# Mutating a nanobody against toxin ParE1

The target is toxin ParE1 from Methylococcaceae.

Target sequence: MGSYKLSKKARADLKRIWLYGVKTHGNQRAEQYHQGLLDRFAQIAEQPYLYQAVDNIRAGYRRSVYGTDSIYYRINGGIVEIMTILGHQDTEDWL

Starting nanobody, numbered sequentially rather than by an antibody scheme: QVQLQESGGGLVQAGGSLRLSCAASGSNIRINSGGWYRQAPGKEREFVAAIYSSGSTNYRDSVKGRFTISRDNAKNTVYLQMNSLKPEDTAVYYCAADISIGSGSSAYWGQGTQVTVSS

A model of the two together, with the target as the first chain:
């Protein structure tokens, strides 16, 4: 059983994604997507090496895609740290 | 409904070889990445090997050079070729995979297959 924690940036990203979802798709769909993200964080923590490294973007980072968002994380001392969550457009702008 | 089924485990003498298979069942599925974990009695589950959609691989240091992970996309199957087996490789080996069904994906575990390496 693995554990994870969210960075300040990732917590802000999660809130941003929630608020966008509520505004765009309504409360029920936004809650389902939010829970899906939380479930994915848990899956990452259980199987942190199942998702590909993206050292070419940031050294030591890995990426798991959920829906339209990319979850960037690292493994630090056996704990998964969720560092940022970026949408498709955000990822292209960042790169 | 997606299921992962491991096969190929068994009892083997040190220095021997085994090939594990992990078949994903289901229509309209695609394996995005697959891998193997193992757990010996009284120990935590540990990563062994993974293969990604790019074809790149990752291995636990203690198995590099002895184990080779591969995949056959047409059969939705991931393989672990284990050579030069040692008693410390004795464990239940679990397949894990990130699998797409249509537009979504999720991670799955197999049931596990026992590998026992005698000295």
């Amino acid at each position: 059983m693995g554990s994870y924690k969210l960075s300040k940036k990732a917590r802000a990203d999660l809130k941003r994604i929630w608020l966008y979802g509520v505004k765009t798709h309504g409360n029920q769909r936004a809650e389902q997507y939010h829970q899906g993200l939380l479930d994915r964080f848990a899956q990452i923590a259980e199987q942190p090496y199942l998702y590909q490294a993206v050292d070419n973007i940031r050294a030591g980072y890995r990426r798991s895609v959920y829906g339209t968002d990319s979850i960037y994380y690292r493994i630090n001392g056996g704990i998964v740290e969720i560092m940022t969550i970026l949408g498709h457009q955000d990822t292209e702008d960042w790169l | 409904q997606v299921q992962l089924q491991e096969s190929g485990g068994g009892l083997v003498q040190a220095g021997g070889s085994l090939r594990l298979s992990c078949a994903a069942s289901g229509s309209n599925i695609r394996i995005n990445s697959g891998g193997w974990y193992r757990q010996a009695p009284g120990k935590e589950r540990e990563f062994v090997a993974a293969i990604y959609s790019s074809g790149s691989t990752n291995y636990r240091d203690s198995v590099k050079g002895r184990f080779t992970i591969s995949r056959d996309n047409a059969k939705n199957t991931v393989y672990l070729q284990m050579n030069s087996l040692k008693p410390e490789d004795t464990a239940v080996y679990y397949c894990a995979a990130d699998i797409s069904i249509g537009s979504g994906s999720s991670a799955y575990w197999g049931q596990g297959t026992q590998v026992t390496v005698s000295s």

All structures and binding effects described here are computed, not measured.

## Trial 1: S33N

Carrying S33N, the binder is predicted to attach to the target more firmly. Ser33, in CDR1, hydrogen bonds to the backbone of Leu50 in a target loop. Asn33 keeps that bond and also rests against the leucine, so the gain plausibly comes from a slightly longer polar side chain filling the space better. Nearby, binder Ser56 gains a hydrogen bond to target Gln52, while binder Tyr52 loses its bond to target Arg62. This variant becomes the working design.

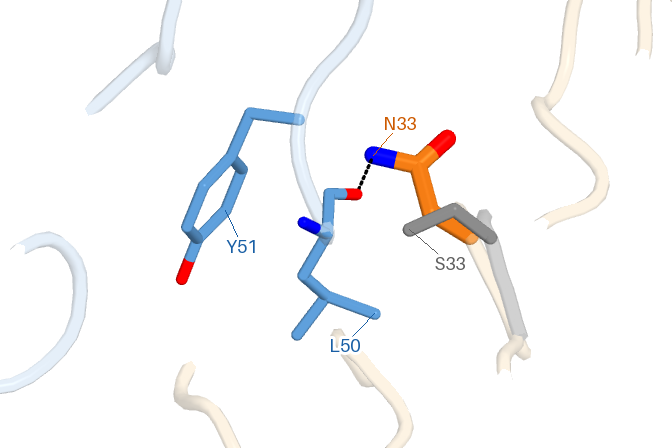
S33N beside target Leu50 and Tyr51, with the old side chain in gray, the new one in orange and target residues in blue. Throughout, dashed lines are the polar contacts of just the one model drawn; a bond that most other predictions lack is treated as absent in the text.

## Trial 2: Y52N

The short version for Y52N: likely much worse binding. The binder's Tyr52, in CDR2, hydrogen bonds to the backbone of target Tyr49 and lies across target Leu50, Tyr51 and Gln52. With asparagine there, the binder cannot be placed reliably, so there are no new contacts to inspect. Presumably a short amide cannot cover the stretch of loop that the ring does. The working design keeps Tyr52.

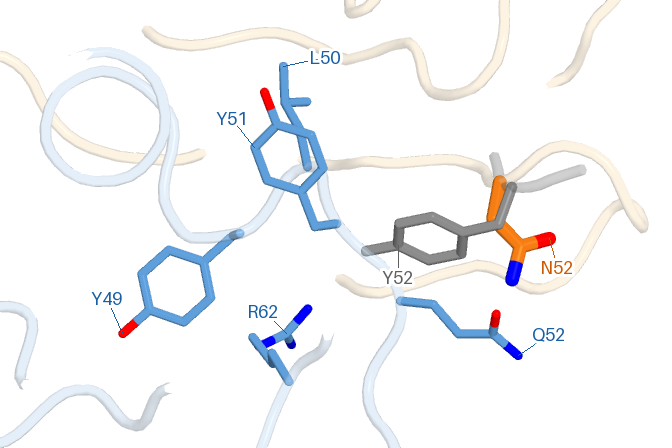
Y52N with target Tyr49, Leu50, Tyr51, Gln52 and Arg62.

## Trial 3: N58K

All told, the N58K variant is predicted to bind about as well as the working design. Asn58, in CDR2, only grazes target Tyr49 and Arg62. Lysine makes real contact with Tyr49, but it also brings a positive charge close to that of Arg62. The extra packing and the repulsion may roughly cancel. The mutation is not kept.

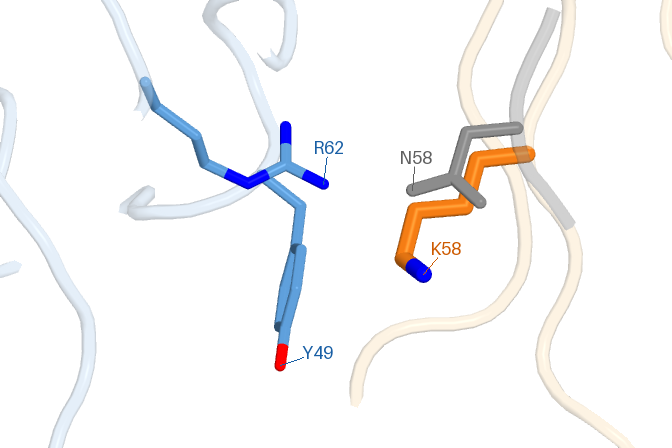
N58K near target Tyr49 and Arg62.

## Trial 4: N33F

With N33F, the binder is expected to attach far less firmly. Asn33 both touches target Leu50 and hydrogen bonds to its backbone, whereas the phenylalanine variant yields no trustworthy complex. A phenyl ring cannot make that bond and is probably too bulky to sit so near the target's main chain. Asn33 stays.

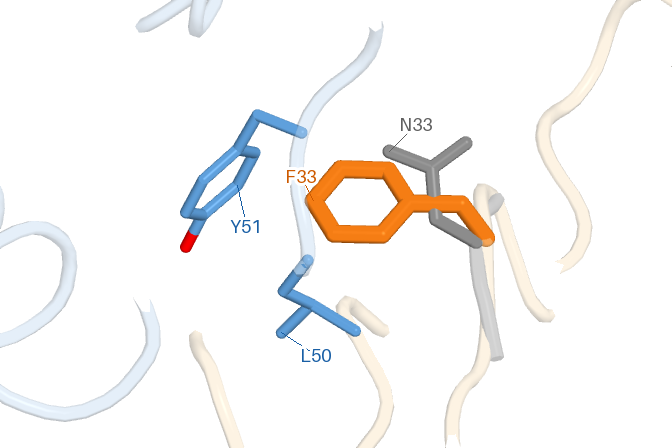
N33F laid onto the earlier design's pose, beside target Leu50 and Tyr51.

## Trial 5: Y52E

For Y52E, the prediction is much worse binding. The binder's tyrosine spans the target loop from Tyr49 to Gln52, and with glutamate no convincing arrangement emerges. Glutamate reaches farther than asparagine, but it has no broad, flat face, and its charge is costly to bury. Either could contribute to the loss, and the mutation is dropped.

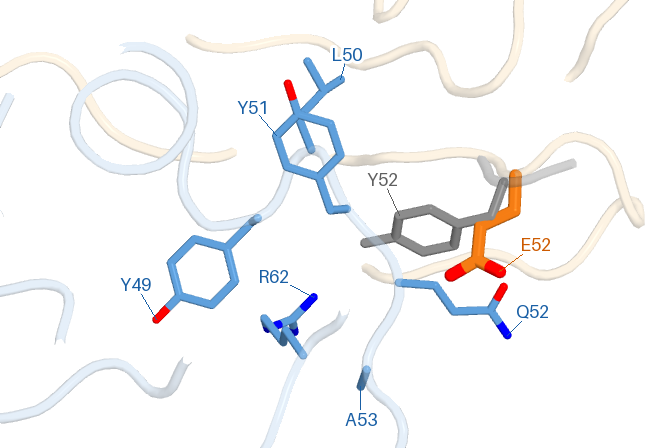
Y52E laid onto the earlier design's pose, with target Tyr49 through Ala53 and Arg62.

## Trial 6: A107Q

Overall, the A107Q variant is computed to bind more weakly. Ala107, in CDR3, sits against target Gln43 and hydrogen bonds to it through the binder's backbone. Gln107 looks better connected: it bonds to the backbone of target Gln43 and to target Tyr51, and touches target Gln43, Gln47 and Leu50.

However, binder Asp98 loses its contact with target Leu50. The longer side chain may crowd its neighbours, or its new bonds may not repay the cost of stripping water from an amide. More contacts need not mean a better interface, and Ala107 is retained.

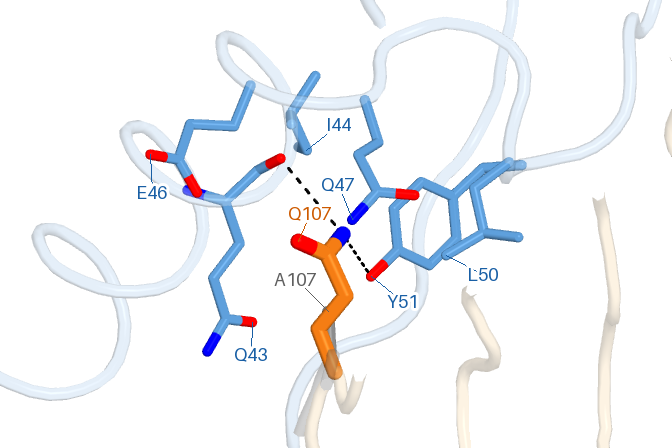
A107Q among target Gln43, Gln47, Leu50 and Tyr51.

## Trial 7: Y52D/S54G

Carrying Y52D/S54G, the binder is predicted to hold the target far less firmly. These CDR2 mutations remove both the ring that covers the target loop and the Ser54 hydroxyl that hydrogen bonds to target Gln52. The variant has no dependable modelled position. Losing Tyr52 could be enough, judging by the earlier trials, but the glycine's share cannot be separated out. Neither mutation is kept.

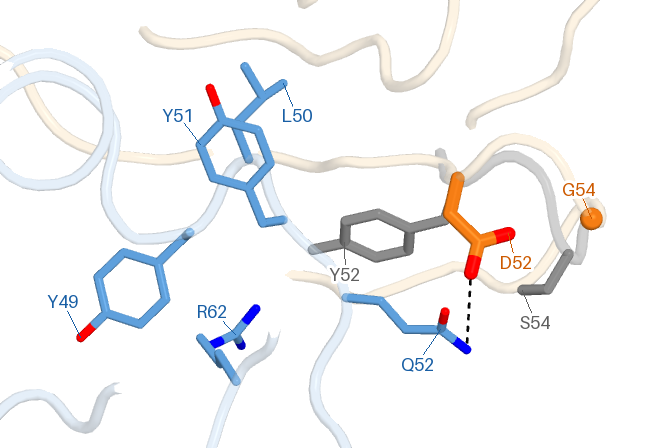
Y52D/S54G with target Tyr49 through Gln52 and Arg62.

## Trial 8: N33M/A96L

The short version for N33M/A96L: much weaker predicted binding. Methionine gives up the amide with which binder Asn33 bonds to the backbone of target Leu50. Leucine adds bulk at the base of CDR3, where Ala96 only brushes target Gln47 and Leu50. The resulting complex is too uncertain to read. A lost bond and crowding are both plausible, but neither mutation can be blamed alone, and both are discarded.

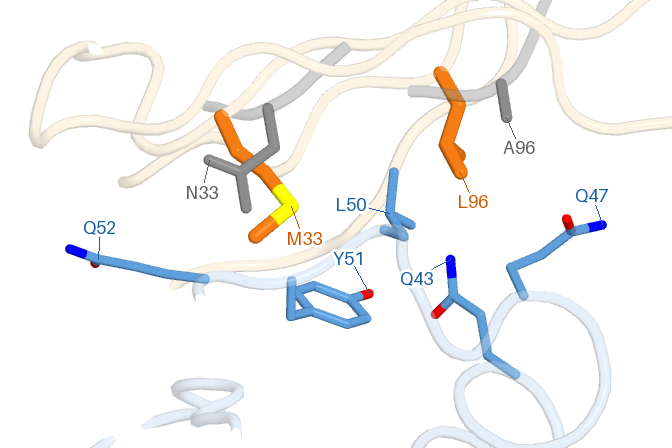
N33M/A96L with target Gln43, Gln47, Leu50, Tyr51 and Gln52.

## Trial 9: Y52G

All told, the Y52G variant is expected to bind far more weakly. Glycine removes the side chain that meets target Tyr49 through Gln52, and the binder finds no well-defined position. Since it adds neither charge nor bulk, the result suggests that the tyrosine's own contacts matter, although a more flexible CDR2 could also contribute. The working design is unchanged.

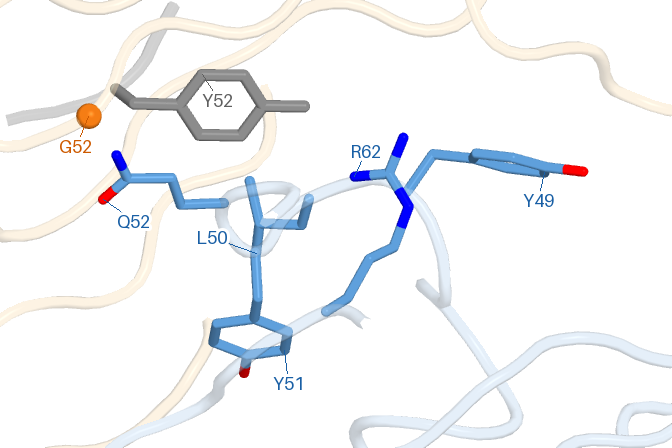
Y52G facing target Tyr49 through Gln52 and Arg62.

## Trial 10: Y52T

With Y52T, the modelled binder attaches far less firmly. This time the new contacts can be read. Thr52 touches only target Gln52, giving up the tyrosine's contacts with target Leu50 and Tyr51 and its bond to the Tyr49 backbone. Binder Ser54 and Ser56 also lose their hydrogen bonds to target Gln52, and binder Asp98 leaves target Leu50.

Binder Ala50 and Ala96 now meet that leucine, evidently without making up the difference. The tyrosine therefore seems to position its neighbours as well as supply contacts of its own, and it stays.

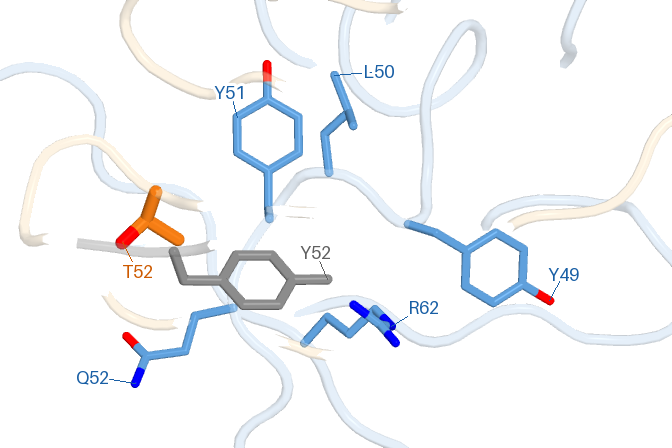
Y52T with target Tyr49, Leu50, Tyr51, Gln52 and Arg62.

## Trial 11: A97R

In brief, A97R likely means much worse binding. Ala97, in CDR3, has only glancing contact with target Gln47 and Leu50, and the arginine variant cannot be placed with confidence. Light contact does not guarantee spare room: a long, charged side chain here may disturb the base of CDR3, though the contacts do not establish that. Ala97 is kept.

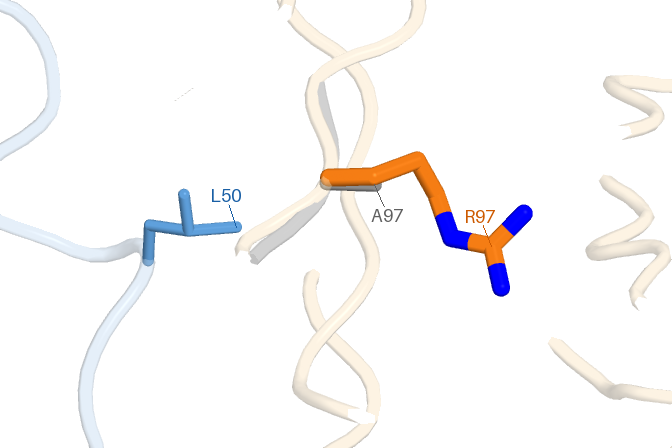
A97R laid onto the earlier design's pose, near target Leu50.

## Trial 12: A96R

On balance, the A96R variant is predicted to bind more weakly. Arginine presses against target Gln47 and Leu50, which the CDR3 alanine scarcely reaches, but binder Asp98 loses its contact with Leu50. This resembles A107Q, where a longer side chain enters the same region with the same side effect. The patch may already be adequately filled, and it offers no obvious reward for a positive charge. The working design keeps Ala96.

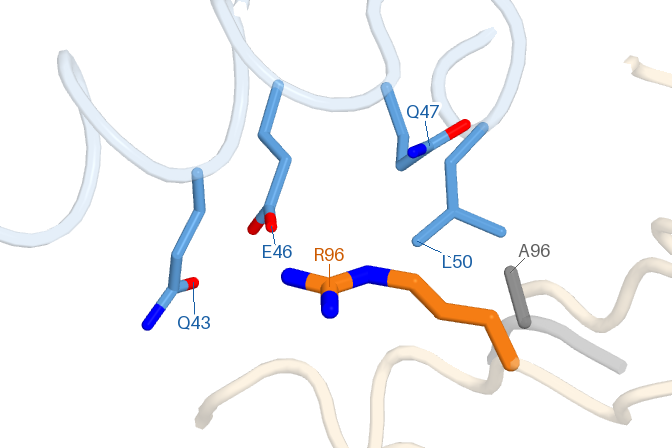
A96R with target Gln43, Glu46, Gln47 and Leu50.

## Trial 13: Y52R/A97L

Carrying Y52R/A97L, the binder is expected to attach far less firmly. The pair replaces the CDR2 ring lying on target Leu50, Tyr51 and Gln52 with a flexible cation, and enlarges a CDR3 alanine that hardly meets the target. No reliable complex results. Both positions have already responded badly to other substitutions, so either mutation or both could be responsible. Neither is carried forward.

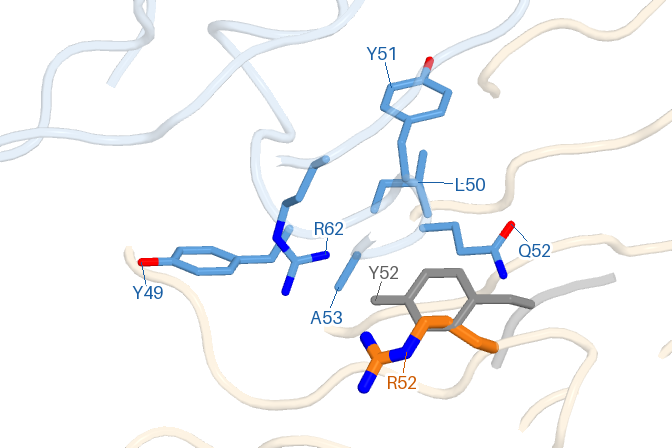
Y52R with target Tyr49 through Ala53 and Arg62.

## Trial 14: S106Q

The short version for S106Q: likely no real change in binding. Ser106, in CDR3, hydrogen bonds to Gln43 on a target helix, whereas Gln106 only skims target Arg40 and Gln43. The serine's bond appears to be worth little, perhaps because water readily replaces it. With nothing gained, Ser106 stays.

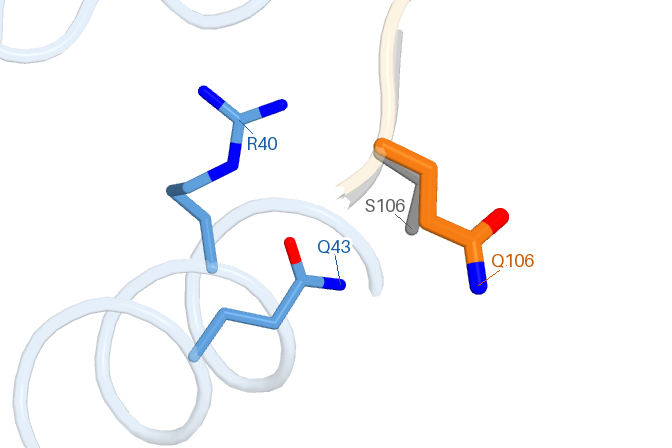
S106Q beside target Arg40 and Gln43.

## Trial 15: N58Y/G104L

All told, the N58Y/G104L variant is predicted to bind more strongly. In CDR2, Tyr58 settles against target Tyr49, which the asparagine only grazed. In CDR3, Leu104 reaches target Tyr66, where glycine had no lasting contact with the target.

Both mutations put nonpolar surface against a target ring, and tyrosine does so without the charge that lysine brought near target Arg62. That is a reasonable explanation, but neither is tested alone, so the credit belongs to the pair. Both join S33N in the working design.

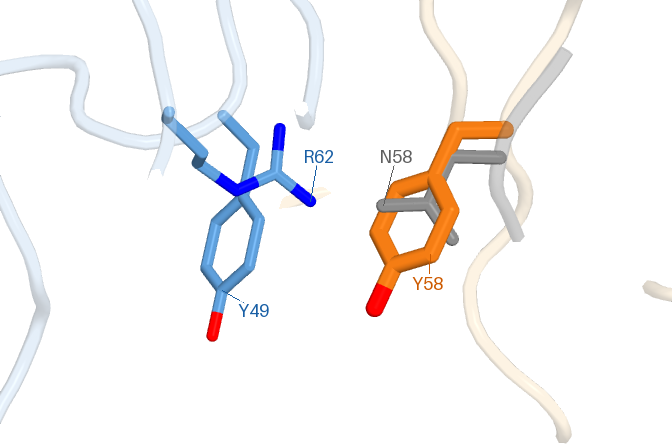
N58Y beside target Tyr49 and Arg62.

## Trial 16: S103F

With S103F, the binder is predicted to attach more firmly. Ser103, in CDR3, just brushes target Gly67, while Phe103 lies against both Gly67 and Thr68 in that target loop. Glycine leaves its main chain accessible, which probably gives the flat ring a good surface to rest on, right next to the contact between binder Leu104 and target Tyr66. The working design takes up S103F.

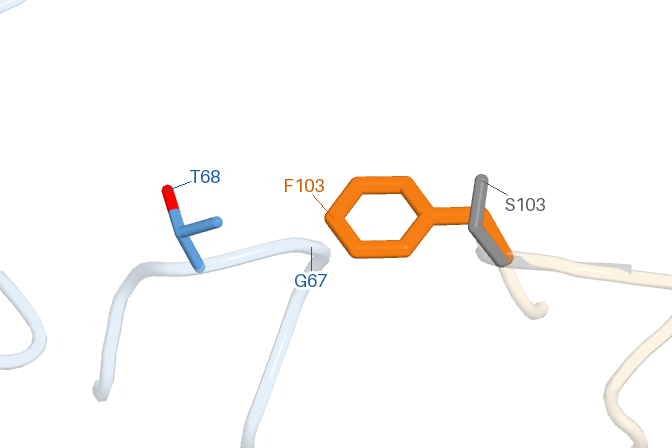
S103F with target Gly67 and Thr68.

## Trial 17: N33D

For N33D, the expectation is worse binding. Aspartate is nearly the same shape as asparagine, yet Asp33 loses the hydrogen bond to the backbone of target Leu50 and makes only marginal contact with target Leu50 and Tyr51. Serine and asparagine can both donate a hydrogen bond and a carboxylate cannot, so the site probably needs a donor, and may also dislike the charge. Binder Leu104 gains contact with target Tyr33, which does not compensate. Asn33 is retained.

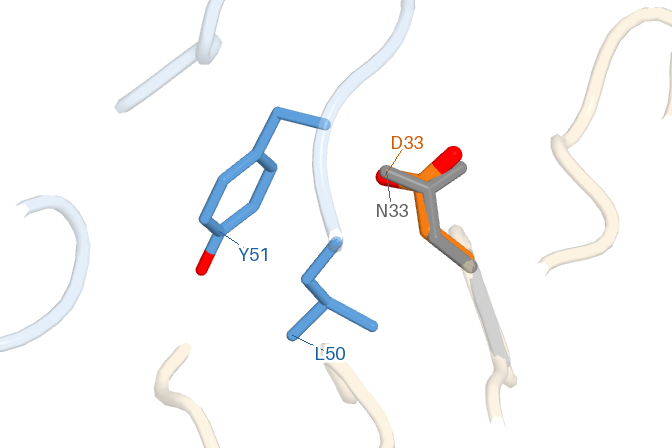
N33D beside target Leu50 and Tyr51.

## Trial 18: G35Y

Overall, the G35Y variant is computed to bind far more weakly. Gly35, at the end of CDR1, makes only faint contact with target Leu50, and the tyrosine variant has no credible placement. The glycine may be useful for the space it leaves, which a large ring would take from the target loop. The mutation is not kept.

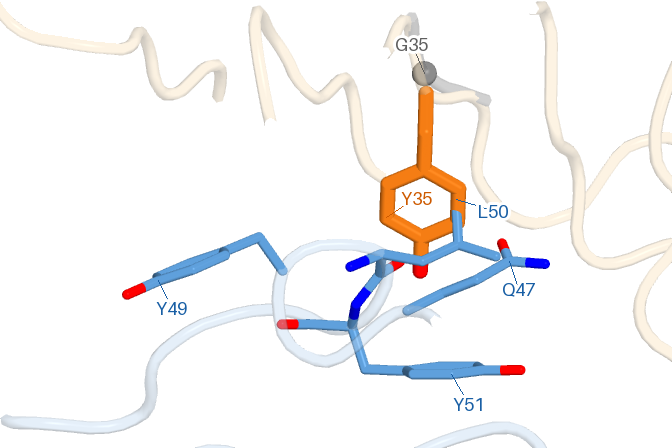
G35Y laid onto the earlier design's pose, with target Gln47, Tyr49, Leu50 and Tyr51.

## The final design

The best design is S33N/N58Y/S103F/G104L. It is predicted to bind far better than the starting nanobody, and its interface is modelled with confidence.

Final sequence: QVQLQESGGGLVQAGGSLRLSCAASGSNIRINNGGWYRQAPGKEREFVAAIYSSGSTYYRDSVKGRFTISRDNAKNTVYLQMNSLKPEDTAVYYCAADISIGFLSSAYWGQGTQVTVSS

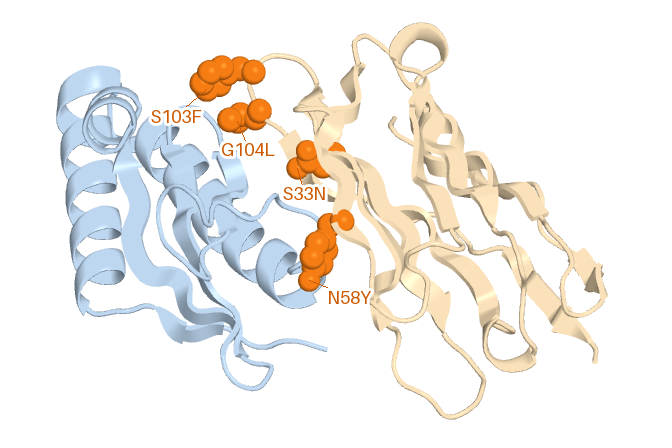
The whole final complex, with the target in pale blue, the binder in pale orange and the S33N/N58Y/S103F/G104L side chains as orange spheres.

## What this target wants from a binder

The predictions favor a close fit around the target loop from Gln47 to Gln52. Binder Tyr52 is central, combining a broad ring with a hydrogen bond to the target backbone. Every variant replacing it fares far worse, although no other aromatic residue is tested. Binder position 33 prefers a compact, neutral hydrogen-bond donor, with asparagine the best of those tried. Around these, binder Ser54 and Ser56 bond to target Gln52, and the framework contributes Phe47 against target Tyr49, Tyr37 against target Gln47, and Trp109 against target Glu46 and Gln47.

CDR3 meets the target helix through polar contacts. In the final complex, binder Asp98 forms a salt bridge with target Arg40 and bonds to Tyr51 in the target loop. Binder Ser105 also bonds to Arg40, while Ser106 and the Ala107 backbone bond to target Gln43, though the Ser106 bond seems dispensable.

Beyond this core, the predictions favor aromatic or nonpolar side chains where contact was sparse: binder Phe103 on target Gly67 and Thr68 and, as a pair, binder Tyr58 and Leu104 on target Tyr49 and Tyr66. They argue against removing Tyr52, placing bulk or negative charge at binder position 33, or swapping binder Gly35, Ala96, Ala97 or Ala107 for large side chains, even when those add contacts.